Q: How can a nanobody grip a largely helical surface where acidic side chains lie among hydrophobic ones? That is the problem posed by this site on the SKP1 component dimerisation domain-containing protein of Cafeteria roenbergensis.

Target: MALSVIIKTTDDAEIKASRDLVTKYFGVVREFPGFGEEDDKEDNEEVPLSHSKTVIERMIAFAEKFNTEEFKPPRPIKKTKSLTEQGVPAWASEFNDSIPLAEKFELLQAADEVQFEGLVELMACSIAKVYVDMDPKVKAATFALSRDYTPEEEAAIRKEETWAEED

Starting nanobody: EVQLVESGGGLVQPGGSLRLSCVGSGRTFIISSWGWYRQAPGQEPEFLARILRSGGTIYADSVKGRFTISRDLAKSTVYLQMDYLKPEDTAVYYCNARLFFFLGEAWGQGTQVTVSS

The predicted pose of the binder on its target:
């Protein structure tokens, strides 16, 4: 019988997810008591995470599909080519396209905090690809809405040479 | 590079308290989380607590309820408040920082905590 975990969110939601999936992709849970490898744990263990229901649901939805079709976007990604032209599956491109830019920053931070490397890579590439092409005033206004980053951290996220390049 | 310096260790009687501090300095890489570990001689490091950039905390069962991790982002400092200390808590305590974008981890040099009567 497949075991589940109950993810507890900051907005008091509970999300049931596969224990194997969470153990595989949410690296941070390895530090939770009882989440060592090959642990005889009861079903429905609680996992508190510091993110909202919406953020957690996005990460789980991504993990479910990523588990069946893993991929790694090239680094840097070419700005003039689509994600699918560069080895990102159509489902992941659609996942990415459904998320507004400001919410991509939020998801990137959340993915990084839970140590979900594949999601970090997709969000970082997506942000770099789109963000670099924006008018500087639009970039500044968009990034000013991010309350979780210092100016230096914003610069690191915006640096296009790390995650994207022109053709 | 990010450099971490622990302080606040020392000798304390069983049942006592200590507060460890860890100050980060150097390069301006984003730190995604801070952690505390300890290592007794001849043993592997033991995870104790982690605080995420968003404020969420994780505690090992061995210290839950007795240790409290906190941070002051403006001062680039993470703290470990240790209450009801036991001789079994005797170890070198290490501060850890995980860097954003999987850029790696930084470790402090360690501070000795000794709990004995």
């Amino acid at each position: 019988m497949a075991l589940s975990v109950i993810i507890k969110t900051t907005d008091d939601a509970e999300i049931k997810a596969s224990r194997d999936l969470v153990t595989k992709y949410f690296g941070v849970v390895r530090e939770f008591p009882g989440f060592g490898e090959e642990d005889d744990k009861e079903d429905n263990e609680e996992v508190p995470l510091s993110h909202s229901k919406t953020v957690i649901e996005r990460m789980i939805a991504f993990a479910e599909k990523f588990n069946t079709e893993e991929f790694k976007p090239p680094r840097p990604i070419k700005k003039t080519k689509s994600l699918t032209e560069q080895g990102v599956p159509a489902w992941a491109s659609e996942f990415n396209d459904s998320i507004p830019l400001a919410e991509k920053f939020e998801l990137l931070q959340a993915a990084d905090e839970v140590q979900f490397e594949g999601l970090v890579e997709l969000m970082a590439c997506s942000i770099a690809k789109v963000y670099v092409d924006m008018d500087p005033k639009v970039k500044a206004a968009t990034f000013a809405l991010s309350r979780d980053y210092t100016p230096e951290e914003e610069a690191a996220i915006r640096k296009e040479e790390t995650w994207a390049e022109e053709d | 590079e990010v450099q971490l310096v622990e302080s606040g260790g020392g000798l304390v009687q069983p049942g006592g308290s200590l507060r460890l501090s860890c100050v980060g300095s150097g390069r301006t890489f984003i730190i995604s989380s801070w952690g505390w570990y300890r290592q007794a001689p001849g043993q592997e490091p033991e995870f104790l607590a982690r605080i995420l950039r968003s404020g969420g905390t994780i505690y090992a069962d061995s210290v839950k309820g007795r240790f409290t991790i906190s941070r002051d982002l403006a001062k680039s400092t993470v703290y470990l408040q240790m209450d009801y200390l036991k001789p079994e808590d005797t170890a070198v305590y290490y501060c850890n920082a995980r860097l954003f974008f999987f850029l790696g981890e930084a470790w402090g040099q360690g501070t000795q905590v000794t709990v004995s009567s």

A: It has to cover nonpolar surface while leaving the carboxylates with polar partners or water. All structures and outcomes here are computed rather than measured, with each change in binding reflecting how a structure predictor rates the variant's interface.

Q: What does F100H/F102H do in the binder's CDR3?

A: The predicted effect is strongly negative. Binder F100 originally rests against target L108 and D112, and F102 against target Q115, F116, E117 and V120. The histidine candidate has no reliable pose. Smaller, more polar rings may suit this surface poorly, but their effects cannot be separated.

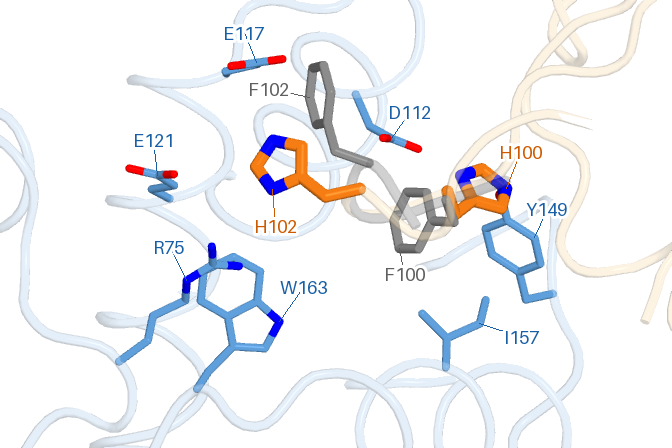
F100H/F102H is shown with old side chains gray, new ones orange, and target residues, including D112 and E117, blue. Dashes in these pictures mark polar contacts in a single prediction; the text goes by what most predictions agree on, which may be fewer bonds.

Q: What about R50T in CDR2?

A: It is predicted to diminish binding sharply. Binder R50 lies against target E31 and forms a salt bridge with it. Short, neutral threonine cannot supply that charge pairing, which may be why the binder's placement becomes uncertain.

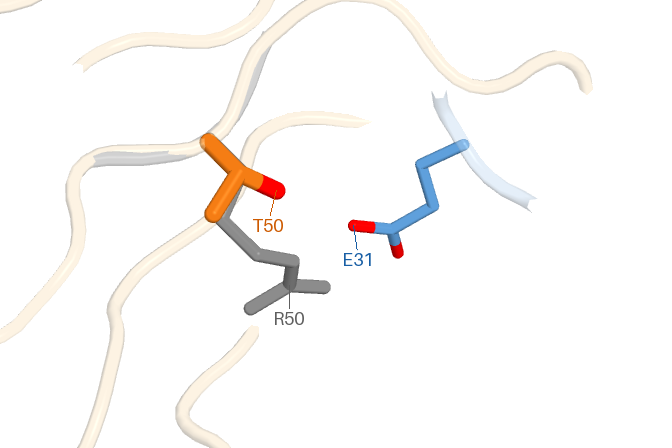
R50T is overlaid on the earlier pose beside target E31.

Q: And T28I in CDR1?

A: The score is essentially unchanged, so the starting design stays. Neither side chain keeps contact with the target, although the pose shifts and binder F29 meets target A156.

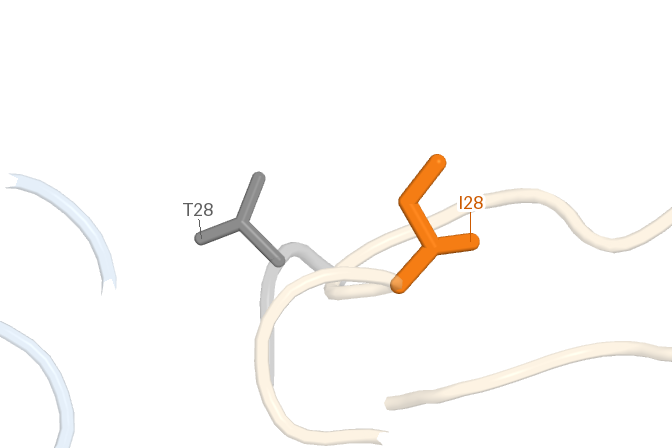
T28I is shown with the old binder overlaid on the new pose and no target residue close enough to draw.

Q: How does nearby I30L fare?

A: It is favored by the calculation and becomes the best design so far. Isoleucine has no lasting contact, whereas leucine grazes target A156 and E160. In the shifted pose, binder R27 gains a salt bridge to target E160, while binder F100 loses its packing on target D112. The benefit may come from this repositioning.

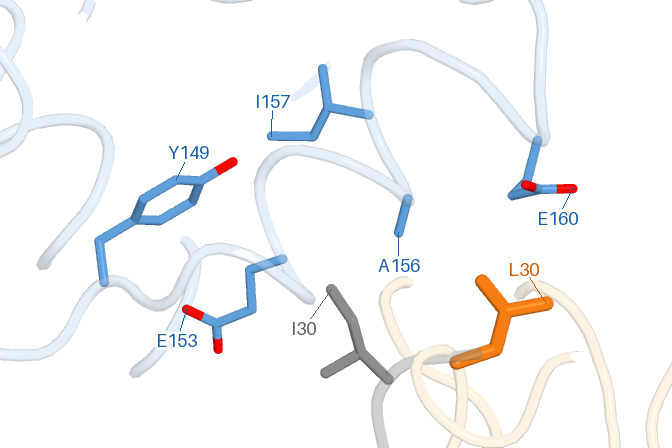
I30L is shown with target residues including A156 and E160.

Q: What happens with F102L in CDR3?

A: This candidate is inferior by the score. Leucine keeps target E117 and V120 and reaches E121, but gives up Q115 and F116. Neighboring binder F101 also loses packing, though binder R98 gains a hydrogen bond to target Q115. A broad aromatic ring seems to fit this patch better.

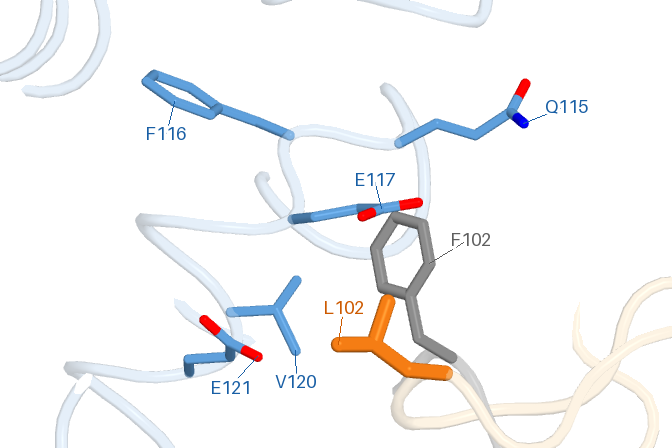
F102L appears beside target Q115, F116, E117, V120 and E121.

Q: And Y59L in CDR2?

A: The predicted effect is neutral, and tyrosine stays. The pose shifts, but either side chain only brushes target P33.

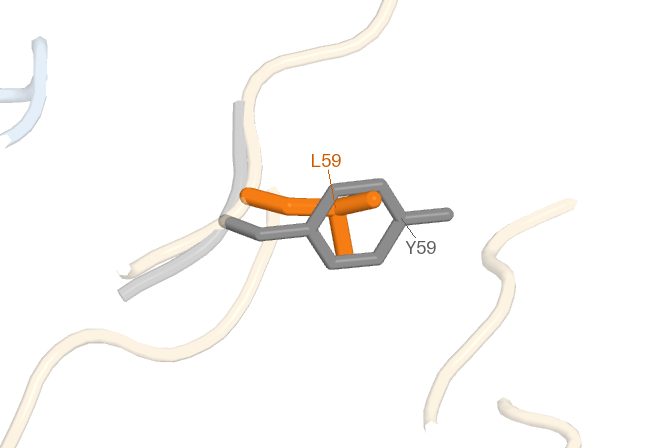
Y59L is shown with no target residue within drawing range.

Q: What does S32K do in CDR1?

A: The calculation strongly disfavors it. Serine lightly touches target D112, and lysine forms a salt bridge there, but the binder adopts a different pose. The longer chain may not fit the earlier arrangement, despite its complementary charge.

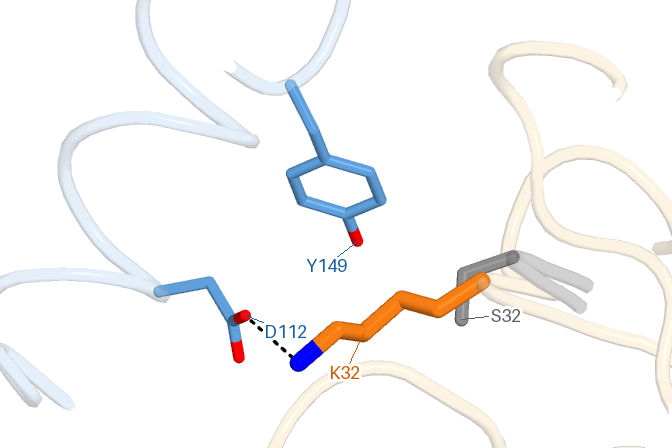
S32K is shown near target D112 and Y149, with the old binder overlaid on the new pose.

Q: How about G56L in CDR2?

A: It is predicted to boost binding and is carried forward with I30L. Glycine has no steady contact in the preceding design, while leucine settles against target L49, plausibly burying nonpolar surface. Binder F101 also gains contact with target Y149.

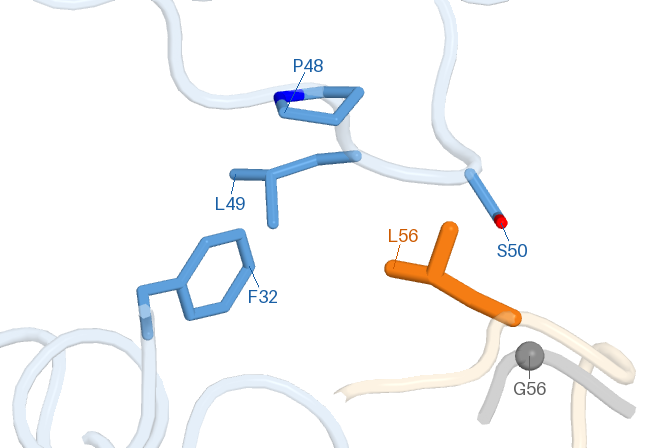
G56L appears with target F32, P48, L49 and S50.

Q: What comes of R50N/L56F, both in CDR2?

A: The candidate is far inferior by the score. It replaces the binder's partners for target E31 and L49, and no dependable pose emerges. Given R50T, the lost charge is a likely cause, but L56F cannot be judged separately.

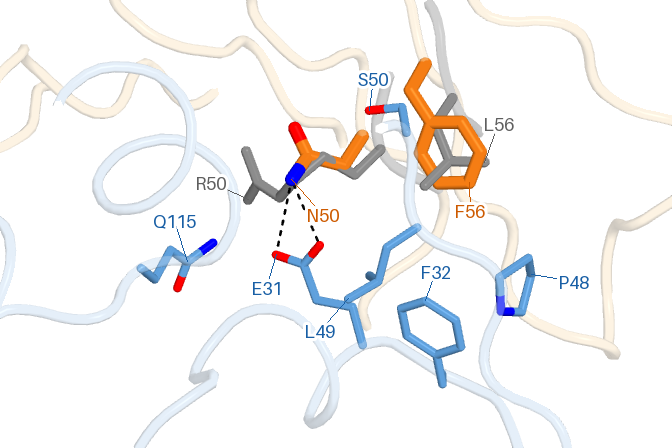
R50N/L56F is shown with target residues including E31 and L49.

Q: And L30H/I58V, spanning CDR1 and CDR2?

A: Binding is predicted to diminish greatly. Histidine, like leucine, skims target A156, and also grazes E160. The shorter valine keeps target F32 but loses E31, and binder F101 loses target Y149. Thinner packing may contribute, though neither replacement is isolated.

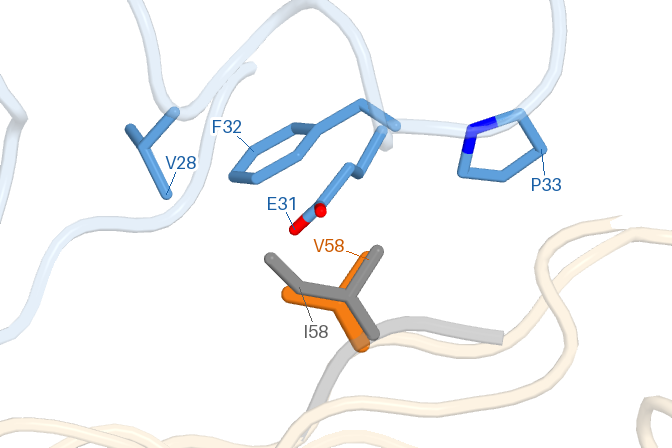
I58V is shown beside target V28, E31, F32 and P33.

Q: What about S54F in CDR2?

A: Its predicted effect is negative. Serine hydrogen-bonds to target S50 and E113, with a backbone hydrogen bond to E113 as well. Phenylalanine instead lies against target S50, H51, Q109, E113 and D148, and binder F101 loses target Y149. In this polar patch, bulk seems a poor substitute for hydrogen bonds.

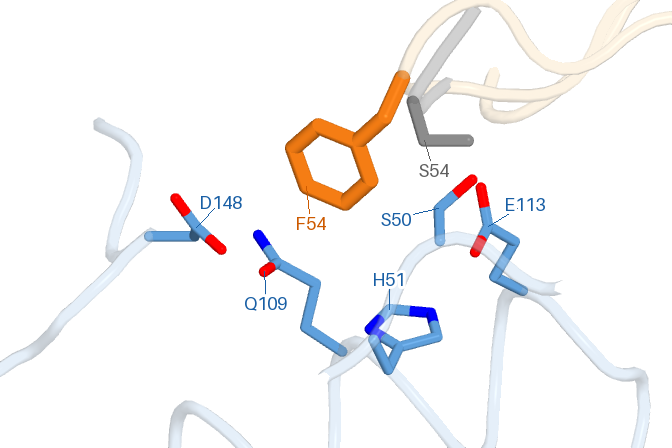
S54F appears among target S50, H51, Q109, E113 and D148.

Q: How does F29G/F100L fare, in CDR1 and CDR3?

A: It is superior by the score and becomes the best design so far. Binder position 29 trades packing on target A156 for light contact with T150 and E153, while position 100 goes from grazing target D112 and E153 to packing against E153. Binder L30 now meets target E152, binder S32 hydrogen-bonds to target D112, and binder F101 reaches target A156. Smaller residues may let the loops settle, but neither replacement alone can take the credit.

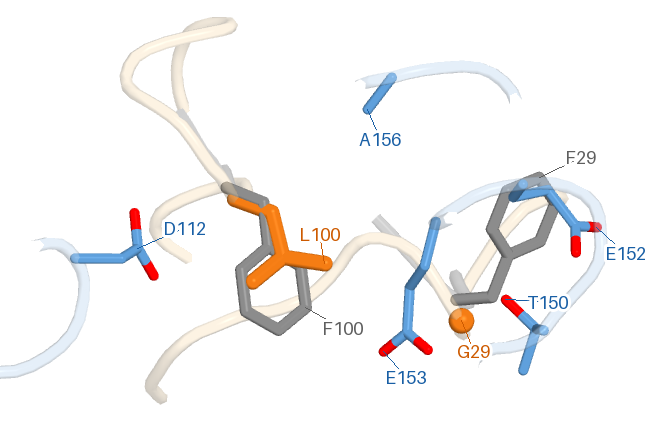
F29G/F100L is shown with target D112, T150, E152, E153 and A156.

Q: And L30D/L100A in those same loops?

A: The score holds about level, so both leucines stay. Their packing on target E152 and E153 gives way to faint contact with A155 and D112. The pose shifts, and the losses include binder R53's salt bridge to target E153. The contacts do not explain why this costs so little.

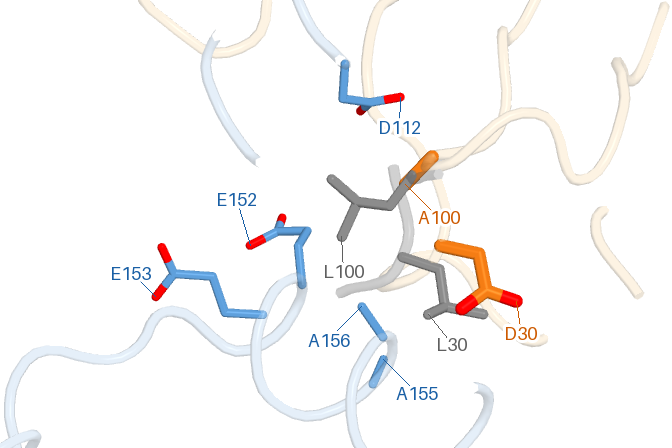
L30D/L100A appears with target D112, E152, E153, A155 and A156.

Q: What does R50P do in CDR2?

A: It is heavily disfavored by the calculation. The salt bridge to target E31 disappears, proline finds no stable contact, and the binder sits differently. Proline may also strain the backbone, but every replacement here shares the loss of positive charge.

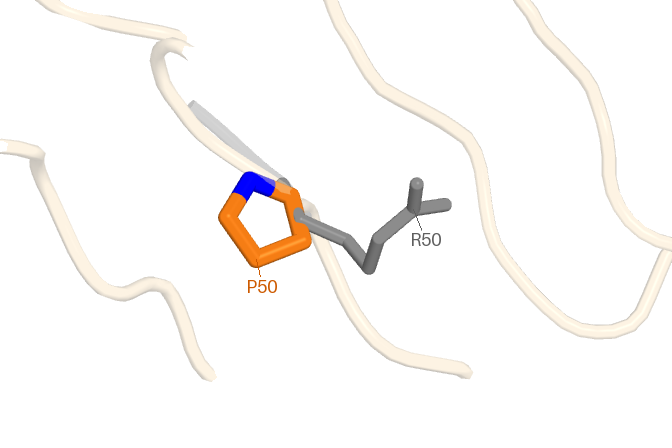
R50P is shown with the old binder overlaid on the new pose and no target residue near enough to draw.

Q: How about L99S in CDR3?

A: Predicted binding hardly changes, and leucine is retained. Its slight contact with target D112 vanishes, as does binder S32's hydrogen bond to that residue. Binder L30 gains packing on target E153 and A156, perhaps compensating.

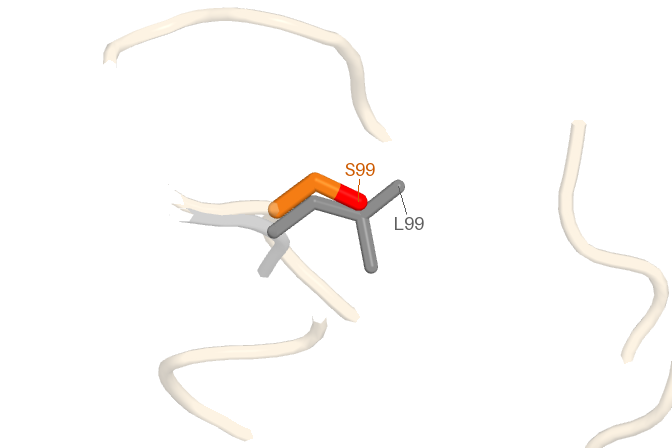
L99S is shown with no target residue in drawing range.

Q: And its neighbor, L100K?

A: The calculation is indifferent, so the replacement is not kept. Leucine's packing on target E153 gives way to a glancing contact with D112. Despite the nearby acids, lysine forms no salt bridge.

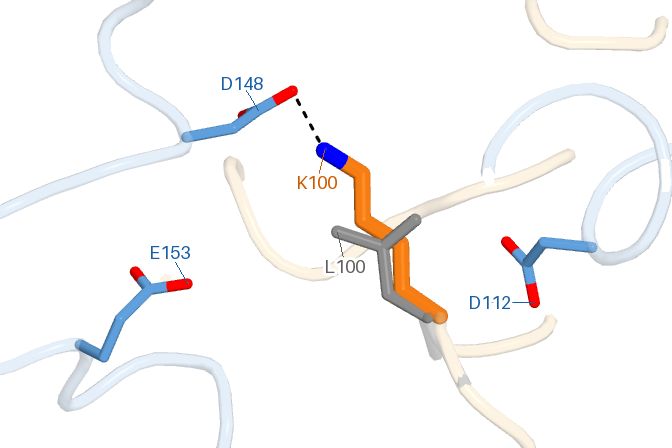
L100K appears near target D112, D148 and E153.

Q: What happens with Y59D in CDR2?

A: The score is about the same, and tyrosine remains. Aspartate also just brushes target P33, suggesting that this position is peripheral.

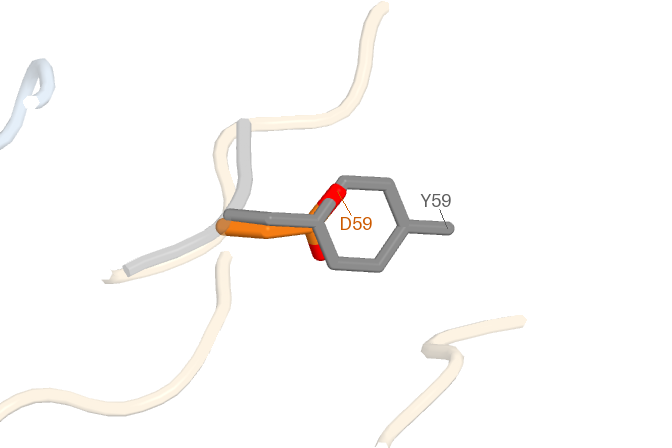
Y59D is shown with no target residue close enough to include.

Q: Which design is best overall?

A: The one carrying F29G/I30L/G56L/F100L. It is far superior to the start by the score, and its interface is predicted with confidence.

Final nanobody: EVQLVESGGGLVQPGGSLRLSCVGSGRTGLISSWGWYRQAPGQEPEFLARILRSGLTIYADSVKGRFTISRDLAKSTVYLQMDYLKPEDTAVYYCNARLLFFLGEAWGQGTQVTVSS

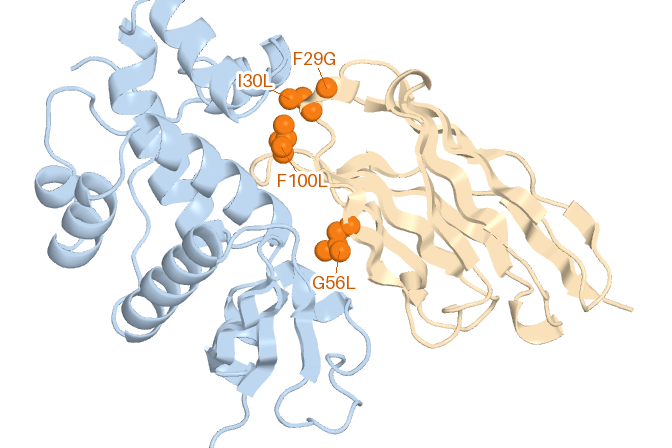
The final complex shows the target in pale blue, the binder in pale orange, and side chains that differ from the start as orange spheres.

Q: What does this target want from a binder?

A: The predictions favor well-placed polar partners for its acids. Target E31 takes a salt bridge from binder R50, a hydrogen bond from Y37 and packing from F47 and I58. Small serines at binder positions 32 and 54 hydrogen-bond to target D112 and E113, respectively.

They also favor aromatic packing from CDR3, with binder F101 against target L108, V120, Y149, A156 and I157, and binder F102 against target F116 and V120. Leucine is favored at binder positions 30 and 56, as is reduced bulk at 29 and 100 taken together, while 59, 99 and 100 tolerate some variety.

By these predictions, the things to avoid in the binder are removing R50, giving up the phenyl ring at 102, and putting large side chains at 32 or 54. Even on this acidic surface, added positive charge is not enough by itself to boost predicted binding.